Interviewer: The target is the histone H1-like protein Hc1 from Bacteroidales: MDRRFIAKKEFNLNRFIIYKKKNMNELIAKIKELNEAFMSDAALQIEKGNKAAGTRARKASLELEKLMKEFRKASLEASK

The starting antibody Fv, numbered sequentially along each chain, is: VH: EVQLQESGPSLVKPSQTLSLTCSVTGDSVERGKRSWIRKFPGNKLEYMGYISSFGSTLYHPSLKSRISITRDTSKNQYYLQLNSVTTEDTATYYCASTRSYVWGAGTTVTVSS VL: DIVLTQSPATLSVTPGDSVSLSCRASQSIIIFLHWYQQKSHESPRLLIKYASTRMSGIPSRFSGSGSGTDFTLSINSVETEDFGMYFCQQDLTSPPTFGGGTKLEIK

Here is the predicted structure of the unmutated complex.
């Protein structure tokens, strides 16, 4: 068994694990920021009837839907 | 462009109430979280609390019994009220917007007899 | 409360030197760690959000790294305008908290 082949395989596996963790961290940061914007704009529509805020809230909700799908994929991959 | 500006007294006596105003321009005071942060002598920062878009508040536990953060949408302002101050409340007070990461210029308040 | 410990408390350097500032959290904050710069008589300026995302307009000599509990702000080739205070701040859990700061000063 070539020890250099084993060490290279461990290195590549570690880089893949680091990539998966970085991807999920970035997703949750985007989700948190976008959710705060969504909640803020939704509140303005509910409390004041602000139509522009309602438009922004609906756009944010669509993007959150995409990010939640991406998170579910990344979460499943990390569990393998 | 979002701008925040603090105003209020620079000197407050012990046991009195410290009252500060943050004037917001370029954004509605109701958008995002509107925060108060202070910097003590010695450059230590403390997050005091915020008022949310929904009007709910979060306060630092050590201040909860004597702090109040409120807003006036007609003036586009929000306020800090800190009761029963001591010399340990001497600091530079900043208002800040979490969503835009913008801080006011700060106002220095000295608590002294 | 999550305690953020910054080290060193003071860095004395000559312009052109490269430096690293440390921020360690008392428990994992994932990547919810932000770096601020505050120069004398100015308000704090956000440099880096979410451990490594440089804000628009911040020079590329500033970079952030880390996750979990150990974070680093790096400044490649310090310039004279970089001297001042640097604070880390977390907002994963309430209340948000700040580190004690690192003073970057001219040698």
């Amino acid at each position: 068994m070539d020890r250099r082949f084993i060490a290279k395989k461990e290195f590549n596996l570690n880089r893949f694990i680091i990539y998966k963790k970085k991807n999920m961290n970035e997703l949750i940061a985007k989700i948190k920021e976008l959710n705060e914007a969504f909640m803020s704009d939704a509140a303005l529509q509910i409390e004041k009837g602000n139509k522009a805020a309602g438009t922004r809230a609906r756009k944010a909700s669509l993007e959150l839907e995409k990010l939640m799908k991406e998170f579910r994929k990344a979460s499943l991959e990390a569990s393998k | 462009e979002v701008q925040l500006q603090e105003s209020g007294p620079s000197l407050v006596k012990p046991s009195q109430t410290l009252s500060l105003t943050c004037s917001v321009t370029g954004d509605s005071v109701e958008r995002g979280k509107r925060s108060w942060i202070r910097k003590f002598p010695g450059n230590k920062l403390e997050y005091m609390g915020y008022i949310s878009s929904f009007g709910s508040t979060l306060y630092h536990p050590s201040l909860k019994s004597r702090i109040s953060i409120t807003r006036d949408t007609s003036k586009n302002q929000y306020y800090l009220q800190l009761n029963s101050v001591t010399t340990e409340d001497t600091a530079t007070y900043y208002c800040a917007s979490t969503r835009s990461y913008v801080w006011g210029a700060g106002t220095t308040v000295t608590v002294s007899s | 409360d999550i305690v953020l410990t910054q080290s060193p408390a003071t860095l004395s350097v000559t312009p052109g030197d490269s430096v690293s500032l440390s921020c360690r959290a008392s428990q994992s904050i994932i990547i919810f760690l932000h770096w601020y710069q505050q120069k004398s008589h100015e308000s704090p300026r956000l440099l880096i959000k979410y451990a490594s995302t440089r804000m628009s307009g911040i020079p590329s000599r500033f970079s952030g790294s880390g996750s979990g509990t150990d974070f680093t702000l790096s400044i490649n080739s310090v310039e004279t305008e970089d001297f001042g205070m640097y604070f880390c701040q977390q907002d994963l859990t309430s209340p948000p908290t700040f580190g004690g700061g690192t003073k970057l000063e001219i040698k």

Designer: None of these binders has been made or tested; all structures and binding effects are predictions.

Interviewer: Is the variant with heavy-chain Arg99Leu and light-chain Ile31Val expected to keep, gain or lose binding?

Designer: It is likely to gain, and becomes the template, the design that further substitutions build on. In heavy-chain CDR3, Arg99 has no stable contact, whereas leucine lies against target Glu36 and Ala37, plausibly suiting their nonpolar carbons. Light-chain Val31 touches target Asn25 as isoleucine does. Heavy-chain Tyr101 gains a hydrogen bond to target Glu33, and light-chain Lys49 and Tyr50 settle against that glutamate, though light-chain Phe32 leaves target Ala29.

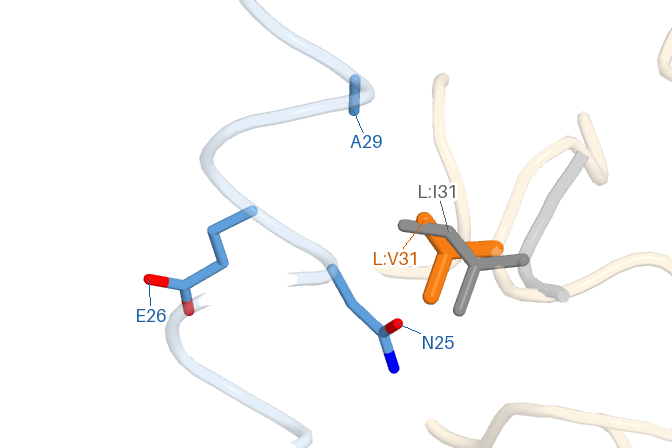
Light-chain Ile31Val near target Asn25, Glu26 and Ala29, with the old side chain gray, the new one orange and target residues blue. Each close-up shows one of several predicted models, with close polar atoms joined by dashes; only those that persist from model to model count as bonds in the text.

Interviewer: Does heavy-chain Gly32Arg with light-chain Phe32Val, Tyr50Leu and Asp91Tyr damage binding?

Designer: It does; predicted binding suffers badly. In the template, the Gly32 backbone hydrogen-bonds to target Ser40, Phe32 covers target Ile28 and Lys32, Tyr50 covers target Ala29 and Glu33, and Asp91 forms a salt bridge with target Lys32. Removing the rings and that charge could be costly, but the variant has no reliable pose to inspect.

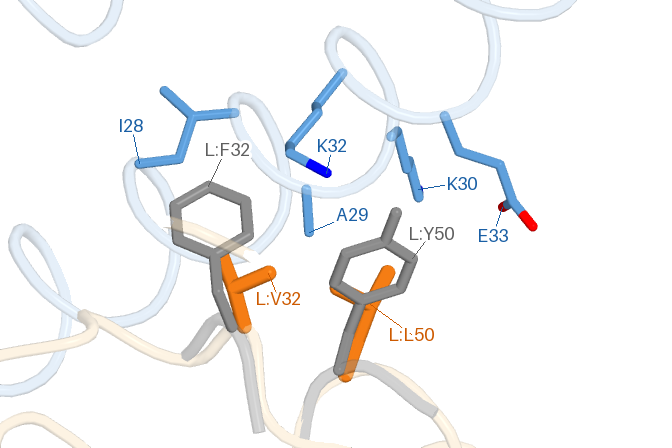
Light-chain Tyr50Leu and Phe32Val, laid onto the template's pose, near target Ile28, Ala29, Lys32 and Glu33.

Interviewer: Weaker or stronger with heavy-chain Tyr101Ser and light-chain Tyr50His?

Designer: Weaker, as modelled. Both tyrosines meet target Glu33 in the template. Serine may be too short to hydrogen-bond there, and histidine offers a smaller ring, although the variant's placement is too uncertain to confirm either idea.

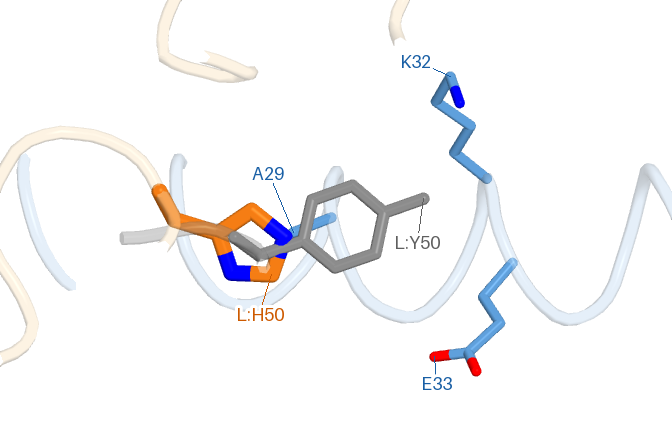
Light-chain Tyr50His near target Ala29, Lys32 and Glu33.

Interviewer: What is expected of heavy-chain Ser28Phe with light-chain Phe32Tyr?

Designer: A large predicted loss, with no dependable pose. Ser28, in CDR1, only grazes target Leu44, while Phe32 sits against target Ile28 and Lys32. The bulky new ring or the added hydroxyl might fit poorly; their effects can't be separated.

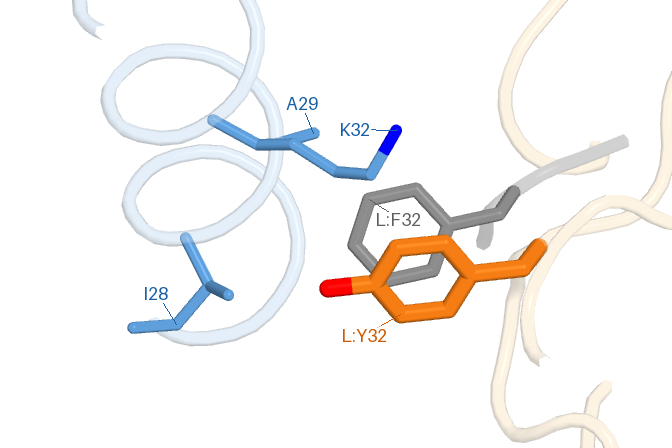
Light-chain Phe32Tyr near target Ile28, Ala29 and Lys32.

Interviewer: Do heavy-chain Ser28Asp and light-chain Leu92Ser harm binding?

Designer: They don't; computed binding improves, and this is the new template. Asp28 still grazes target Leu44 and now also brushes Asn50 in a target loop, a plausible polar partner. Light-chain position 92 makes no lasting contact either way, so the contacts explain little of the gain.

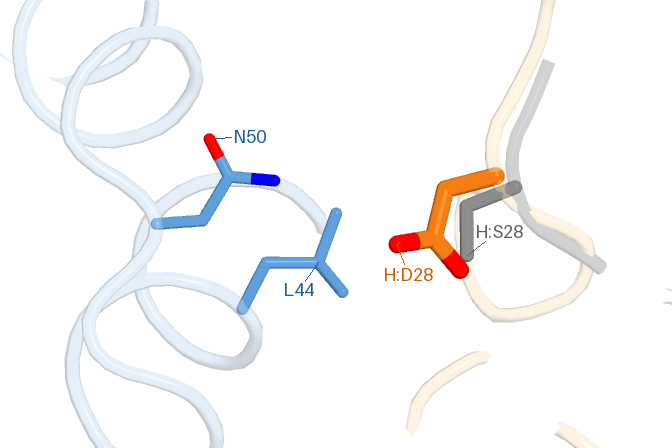
Heavy-chain Ser28Asp near target Leu44 and Asn50.

Interviewer: Weaker or stronger with heavy-chain Arg34Trp, Leu58Phe and Leu99Arg, plus light-chain Val31Leu?

Designer: Much weaker in the prediction, and its position on the target is unclear. It gives up the leucine against target Glu36 and Ala37, enlarges the valine beside target Asn25, and adds rings at heavy-chain 34 and 58, which have no regular target contact. Any of these could contribute.

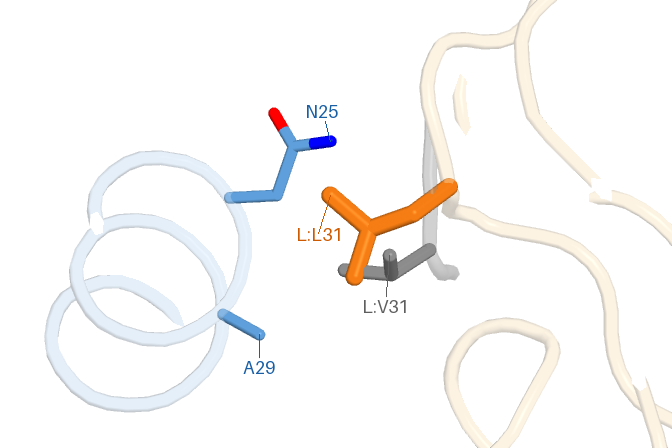
Light-chain Val31Leu near target Asn25 and Ala29.

Interviewer: Should light-chain Phe32Trp with Tyr50Glu keep, gain or lose binding?

Designer: It is likely to lose a great deal. No trustworthy pose emerges, but tryptophan may crowd target Ile28 and Lys32, where phenylalanine fits, and glutamate would bring a negative charge beside target Glu33.

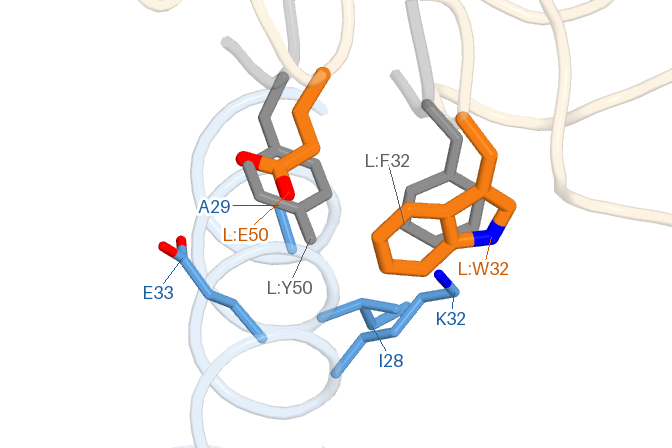
Light-chain Phe32Trp and Tyr50Glu near target Ile28, Ala29, Lys32 and Glu33.

Interviewer: Is binding damaged by light-chain Tyr50Asn and Asp91Glu?

Designer: It is; modelled binding suffers. Asn50 still touches target Ala29 and hydrogen-bonds to target Glu33, but lacks the ring that lies against that glutamate. In CDR3, Glu91 only skims target Lys32, where aspartate forms a salt bridge. The new hydrogen bond apparently doesn't make up for these losses.

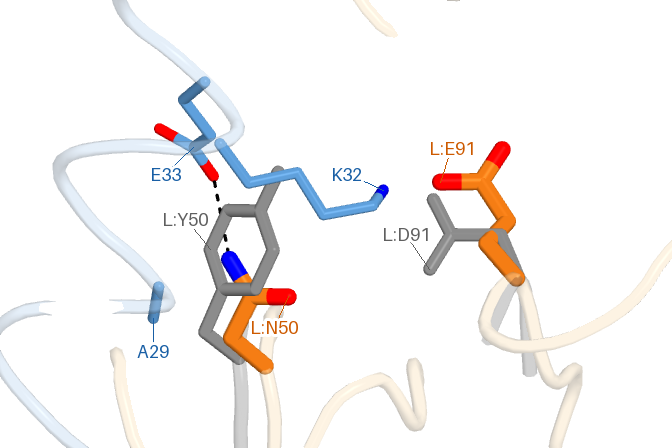
Light-chain Tyr50Asn and Asp91Glu near target Ala29, Lys32 and Glu33.

Interviewer: Weaker or stronger with heavy-chain Ser52Asp and Leu58Val?

Designer: Stronger, by prediction, so both enter the template. Neither CDR2 position holds a target contact before or after. Elsewhere, heavy-chain Glu30 gains a salt bridge to target Lys48, while heavy-chain Leu99 slips off target Glu36. The benefit may be indirect, through how the loops sit.

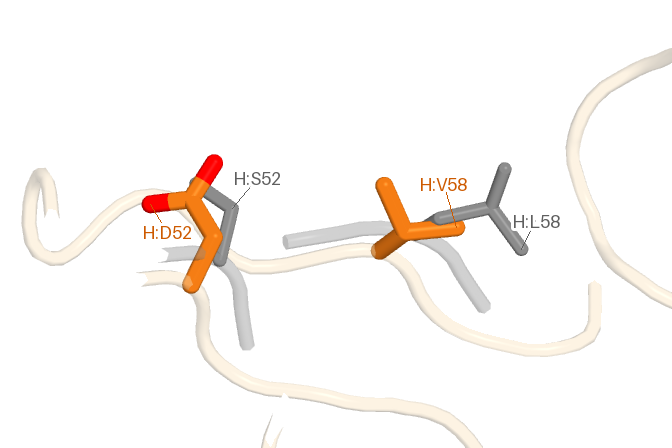
Heavy-chain Ser52Asp and Leu58Val, with no target residue close enough to be drawn.

Interviewer: What is the expectation for heavy-chain Phe54Leu and Thr98His with light-chain Ser94Asp and Pro96Tyr?

Designer: Binding is likely to improve, and all are carried into the template. Leu54 keeps phenylalanine's contact with target Ala43 but drops target Met39. Unlike threonine, His98 reaches target Glu36 with a hydrogen bond, and heavy-chain Leu99 returns to that residue. The light-chain positions stay without steady contacts. A donor suits a carboxylate, so histidine is a plausible contributor, though it isn't tried alone.

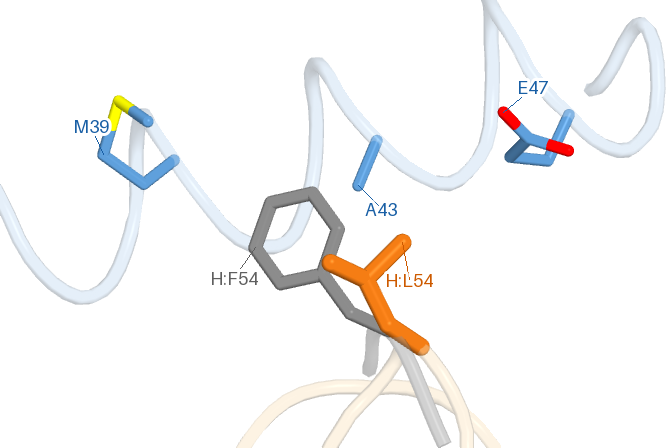
Heavy-chain Phe54Leu near target Met39, Ala43 and Glu47.

Interviewer: Do heavy-chain Asp28Tyr and Tyr101Asn with light-chain Lys49Ser and Tyr50Lys hurt binding?

Designer: They do, severely, in the prediction. In this template Asp28 hydrogen-bonds to target Asn50; tyrosine instead leans on target Leu44 and Lys48. Asn101 loses the hydrogen bond to target Glu33, and Ser49, in the framework, loses the salt bridge to it. Lys50 makes a replacement bridge and still touches target Ala29, but that seems insufficient. Heavy-chain Ser53 also loses the hydrogen bond it now makes to target Ser40.

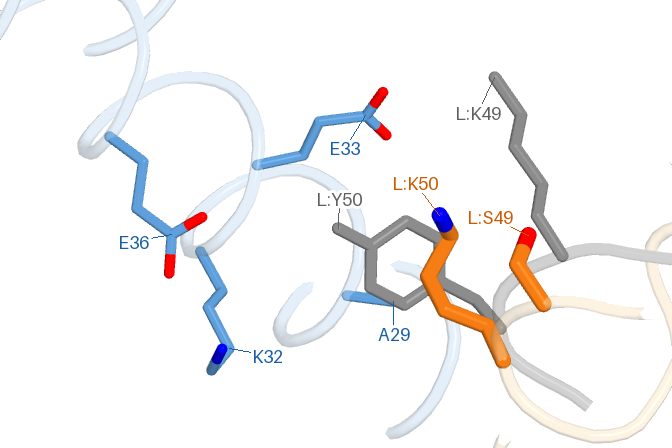
Light-chain Tyr50Lys and Lys49Ser near target Ala29, Lys32, Glu33 and Glu36.

Interviewer: Weaker or stronger with heavy-chain Leu99Phe and Tyr101Val?

Designer: Weaker, as computed. Phe99 hardly meets target Glu36 and leaves target Ala37, while Val101 has no hydroxyl to offer target Glu33. Heavy-chain His98 loses its hydrogen bond to target Glu36 too, suggesting that the loop sits less snugly.

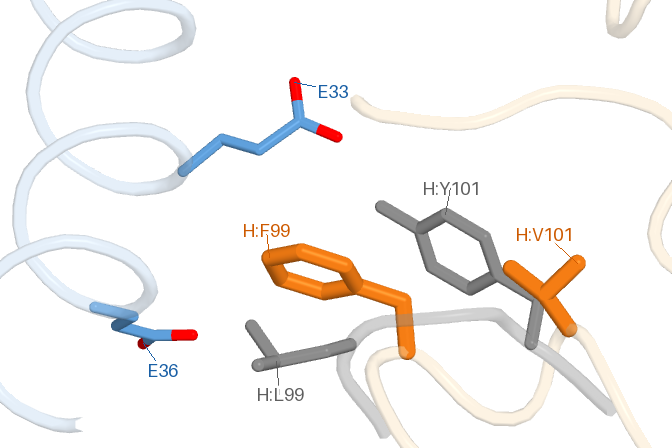
Heavy-chain Leu99Phe and Tyr101Val near target Glu33 and Glu36, with the template laid onto the variant's pose.

Interviewer: Will heavy-chain Leu99Phe with light-chain Phe32Leu keep, gain or lose binding?

Designer: It is expected to lose heavily. Phe99 touches target Ala37 but not Glu36, again covering less than leucine. Light-chain Leu32 retains target Lys32 but not Ile28, so hydrophobicity alone may not replace the ring's reach. Heavy-chain Lys33 gains a salt bridge to target Glu36, but heavy-chain Ser53 loses its hydrogen bond to target Ser40.

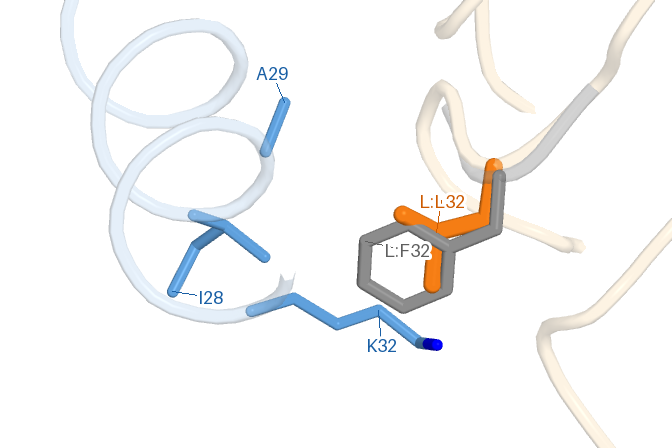
Light-chain Phe32Leu near target Ile28, Ala29 and Lys32.

Interviewer: Do heavy-chain Asp28Ser and Leu99Ala damage binding?

Designer: They do; predicted binding falls. Serine drops the hydrogen bond to target Asn50, and alanine no longer reaches target Glu36 or Ala37. Both are probably too short. Heavy-chain Arg31 also comes away from target Leu44.

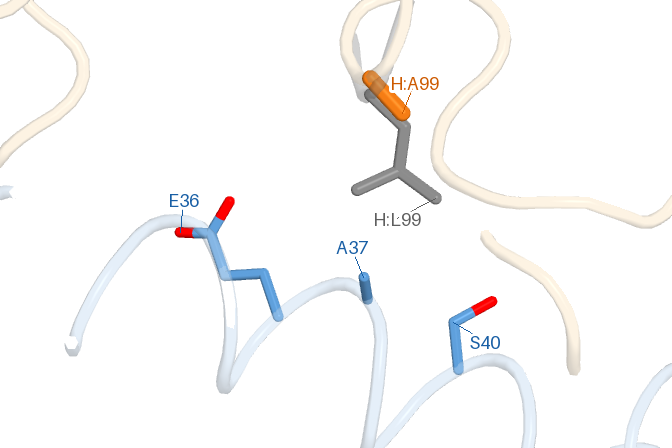
Heavy-chain Leu99Ala near target Glu36, Ala37 and Ser40.

Interviewer: Weaker or stronger with heavy-chain Gly32Asn and Ser53His?

Designer: Weaker, in the model. Asn32 preserves the backbone hydrogen bond to target Ser40. His53 still rests against that serine but loses the hydrogen bond Ser53 makes to it. A small hydroxyl side chain may suit this spot better, though asparagine's added bulk could also matter.

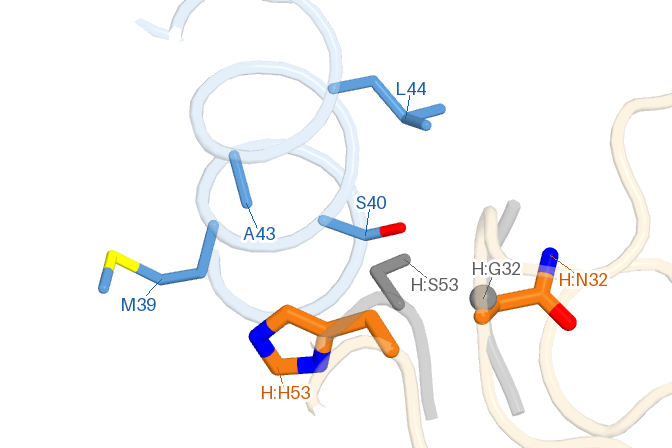
Heavy-chain Ser53His and Gly32Asn near target Met39, Ser40, Ala43 and Leu44.

Interviewer: How should heavy-chain Ser53Thr with light-chain Asp91Glu fare?

Designer: It is likely to keep about the same binding, and the template stays. Threonine retains the hydrogen bond to target Ser40 and adds contact with target Leu44. Glu91 matches aspartate here, with a salt bridge and backbone hydrogen bond to target Lys32 and a like charge near target Glu36. The fading of that bridge alongside light-chain Tyr50Asn therefore seems to depend on context.

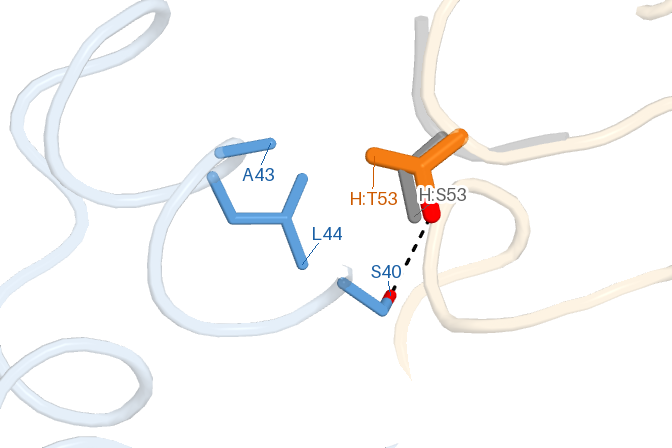
Heavy-chain Ser53Thr near target Ser40, Ala43 and Leu44.

Interviewer: Do heavy-chain Arg31Lys and Gly32Val with light-chain Phe32Met and Tyr50Lys impair binding?

Designer: They do; computed binding drops sharply, leaving no credible pose. Arg31 forms a salt bridge with target Asp41 and lies along target Leu44 and Arg56, despite the latter's like charge. Lysine may not reproduce that fit, valine may crowd target Ser40, and both light-chain rings are gone, so the cause is unresolved.

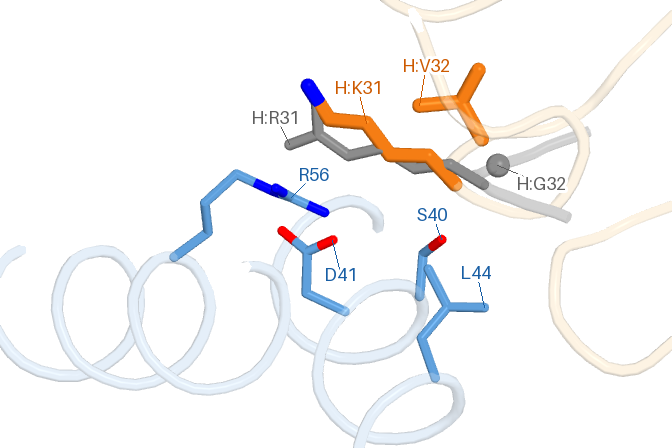
Heavy-chain Arg31Lys and Gly32Val near target Ser40, Asp41, Leu44 and Arg56.

Interviewer: Weaker or stronger with heavy-chain Asp28Gly and light-chain Tyr50Asp?

Designer: Far weaker, by prediction. Glycine gives up the hydrogen bond to target Asn50. Asp50 still touches target Ala29 but probably repels target Glu33. Heavy-chain Tyr101 and Ser53 lose their hydrogen bonds to target Glu33 and Ser40, though heavy-chain Lys33 gains a backbone hydrogen bond to target Glu36.

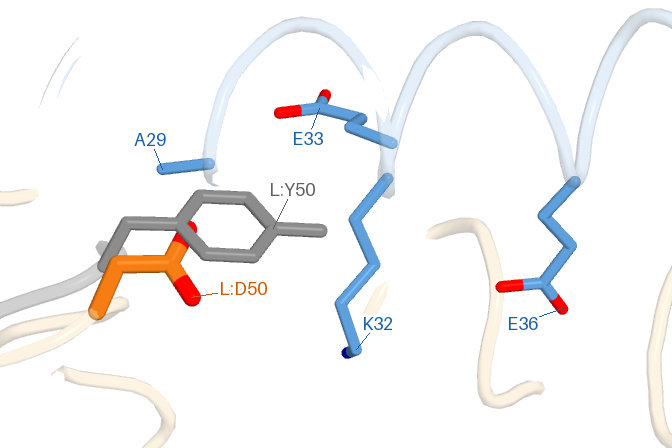
Light-chain Tyr50Asp near target Ala29, Lys32, Glu33 and Glu36.

Interviewer: Which design comes out best overall?

Designer: The template with heavy-chain Ser28Asp, Ser52Asp, Phe54Leu, Leu58Val, Thr98His and Arg99Leu, and light-chain Ile31Val, Leu92Ser, Ser94Asp and Pro96Tyr. It is predicted to bind far better than the start, with a confidently modelled interface: VH: EVQLQESGPSLVKPSQTLSLTCSVTGDDVERGKRSWIRKFPGNKLEYMGYIDSLGSTVYHPSLKSRISITRDTSKNQYYLQLNSVTTEDTATYYCASHLSYVWGAGTTVTVSS VL: DIVLTQSPATLSVTPGDSVSLSCRASQSIIVFLHWYQQKSHESPRLLIKYASTRMSGIPSRFSGSGSGTDFTLSINSVETEDFGMYFCQQDSTDPYTFGGGTKLEIK

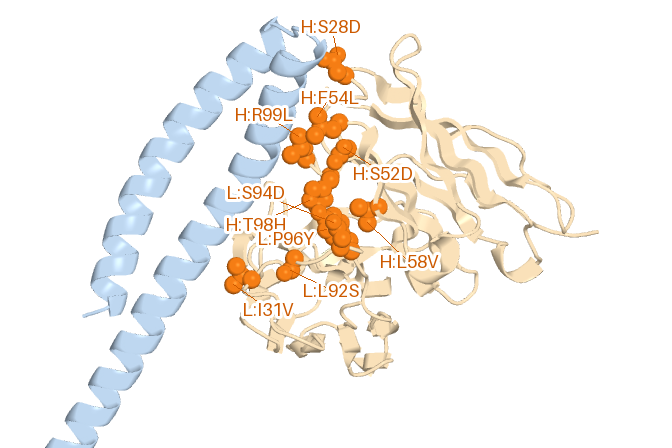
The whole final complex, with the target pale blue, the binder pale orange and side chains that differ from the start as orange spheres.

Interviewer: What does this target want from a binder?

Designer: The predictions favor close packing along its helical surface, with polar partners for its charges. In the light chain, that means Phe32 against target Ile28 and Lys32, Tyr50 over target Ala29 and Glu33, Lys49 pairing with target Glu33, and an acid at 91 pairing with target Lys32.

In heavy-chain CDR3, they favor the donors His98 and Tyr101 for target Glu36 and Glu33, with a medium-sized leucine at 99 against target Glu36 and Ala37. Further along, target Ser40 suits heavy-chain Gly32 and a serine or threonine at 53. Heavy-chain Arg31, Glu30 and Asp28 complement target Asp41, Lys48 and Asn50, respectively.

They disfavor replacing light-chain Phe32 or Tyr50, putting an acid at light-chain 50, shortening heavy-chain Tyr101, and swapping heavy-chain Leu99 for arginine, phenylalanine or alanine. Every variant combines substitutions, so these preferences are inferred from patterns rather than isolated effects.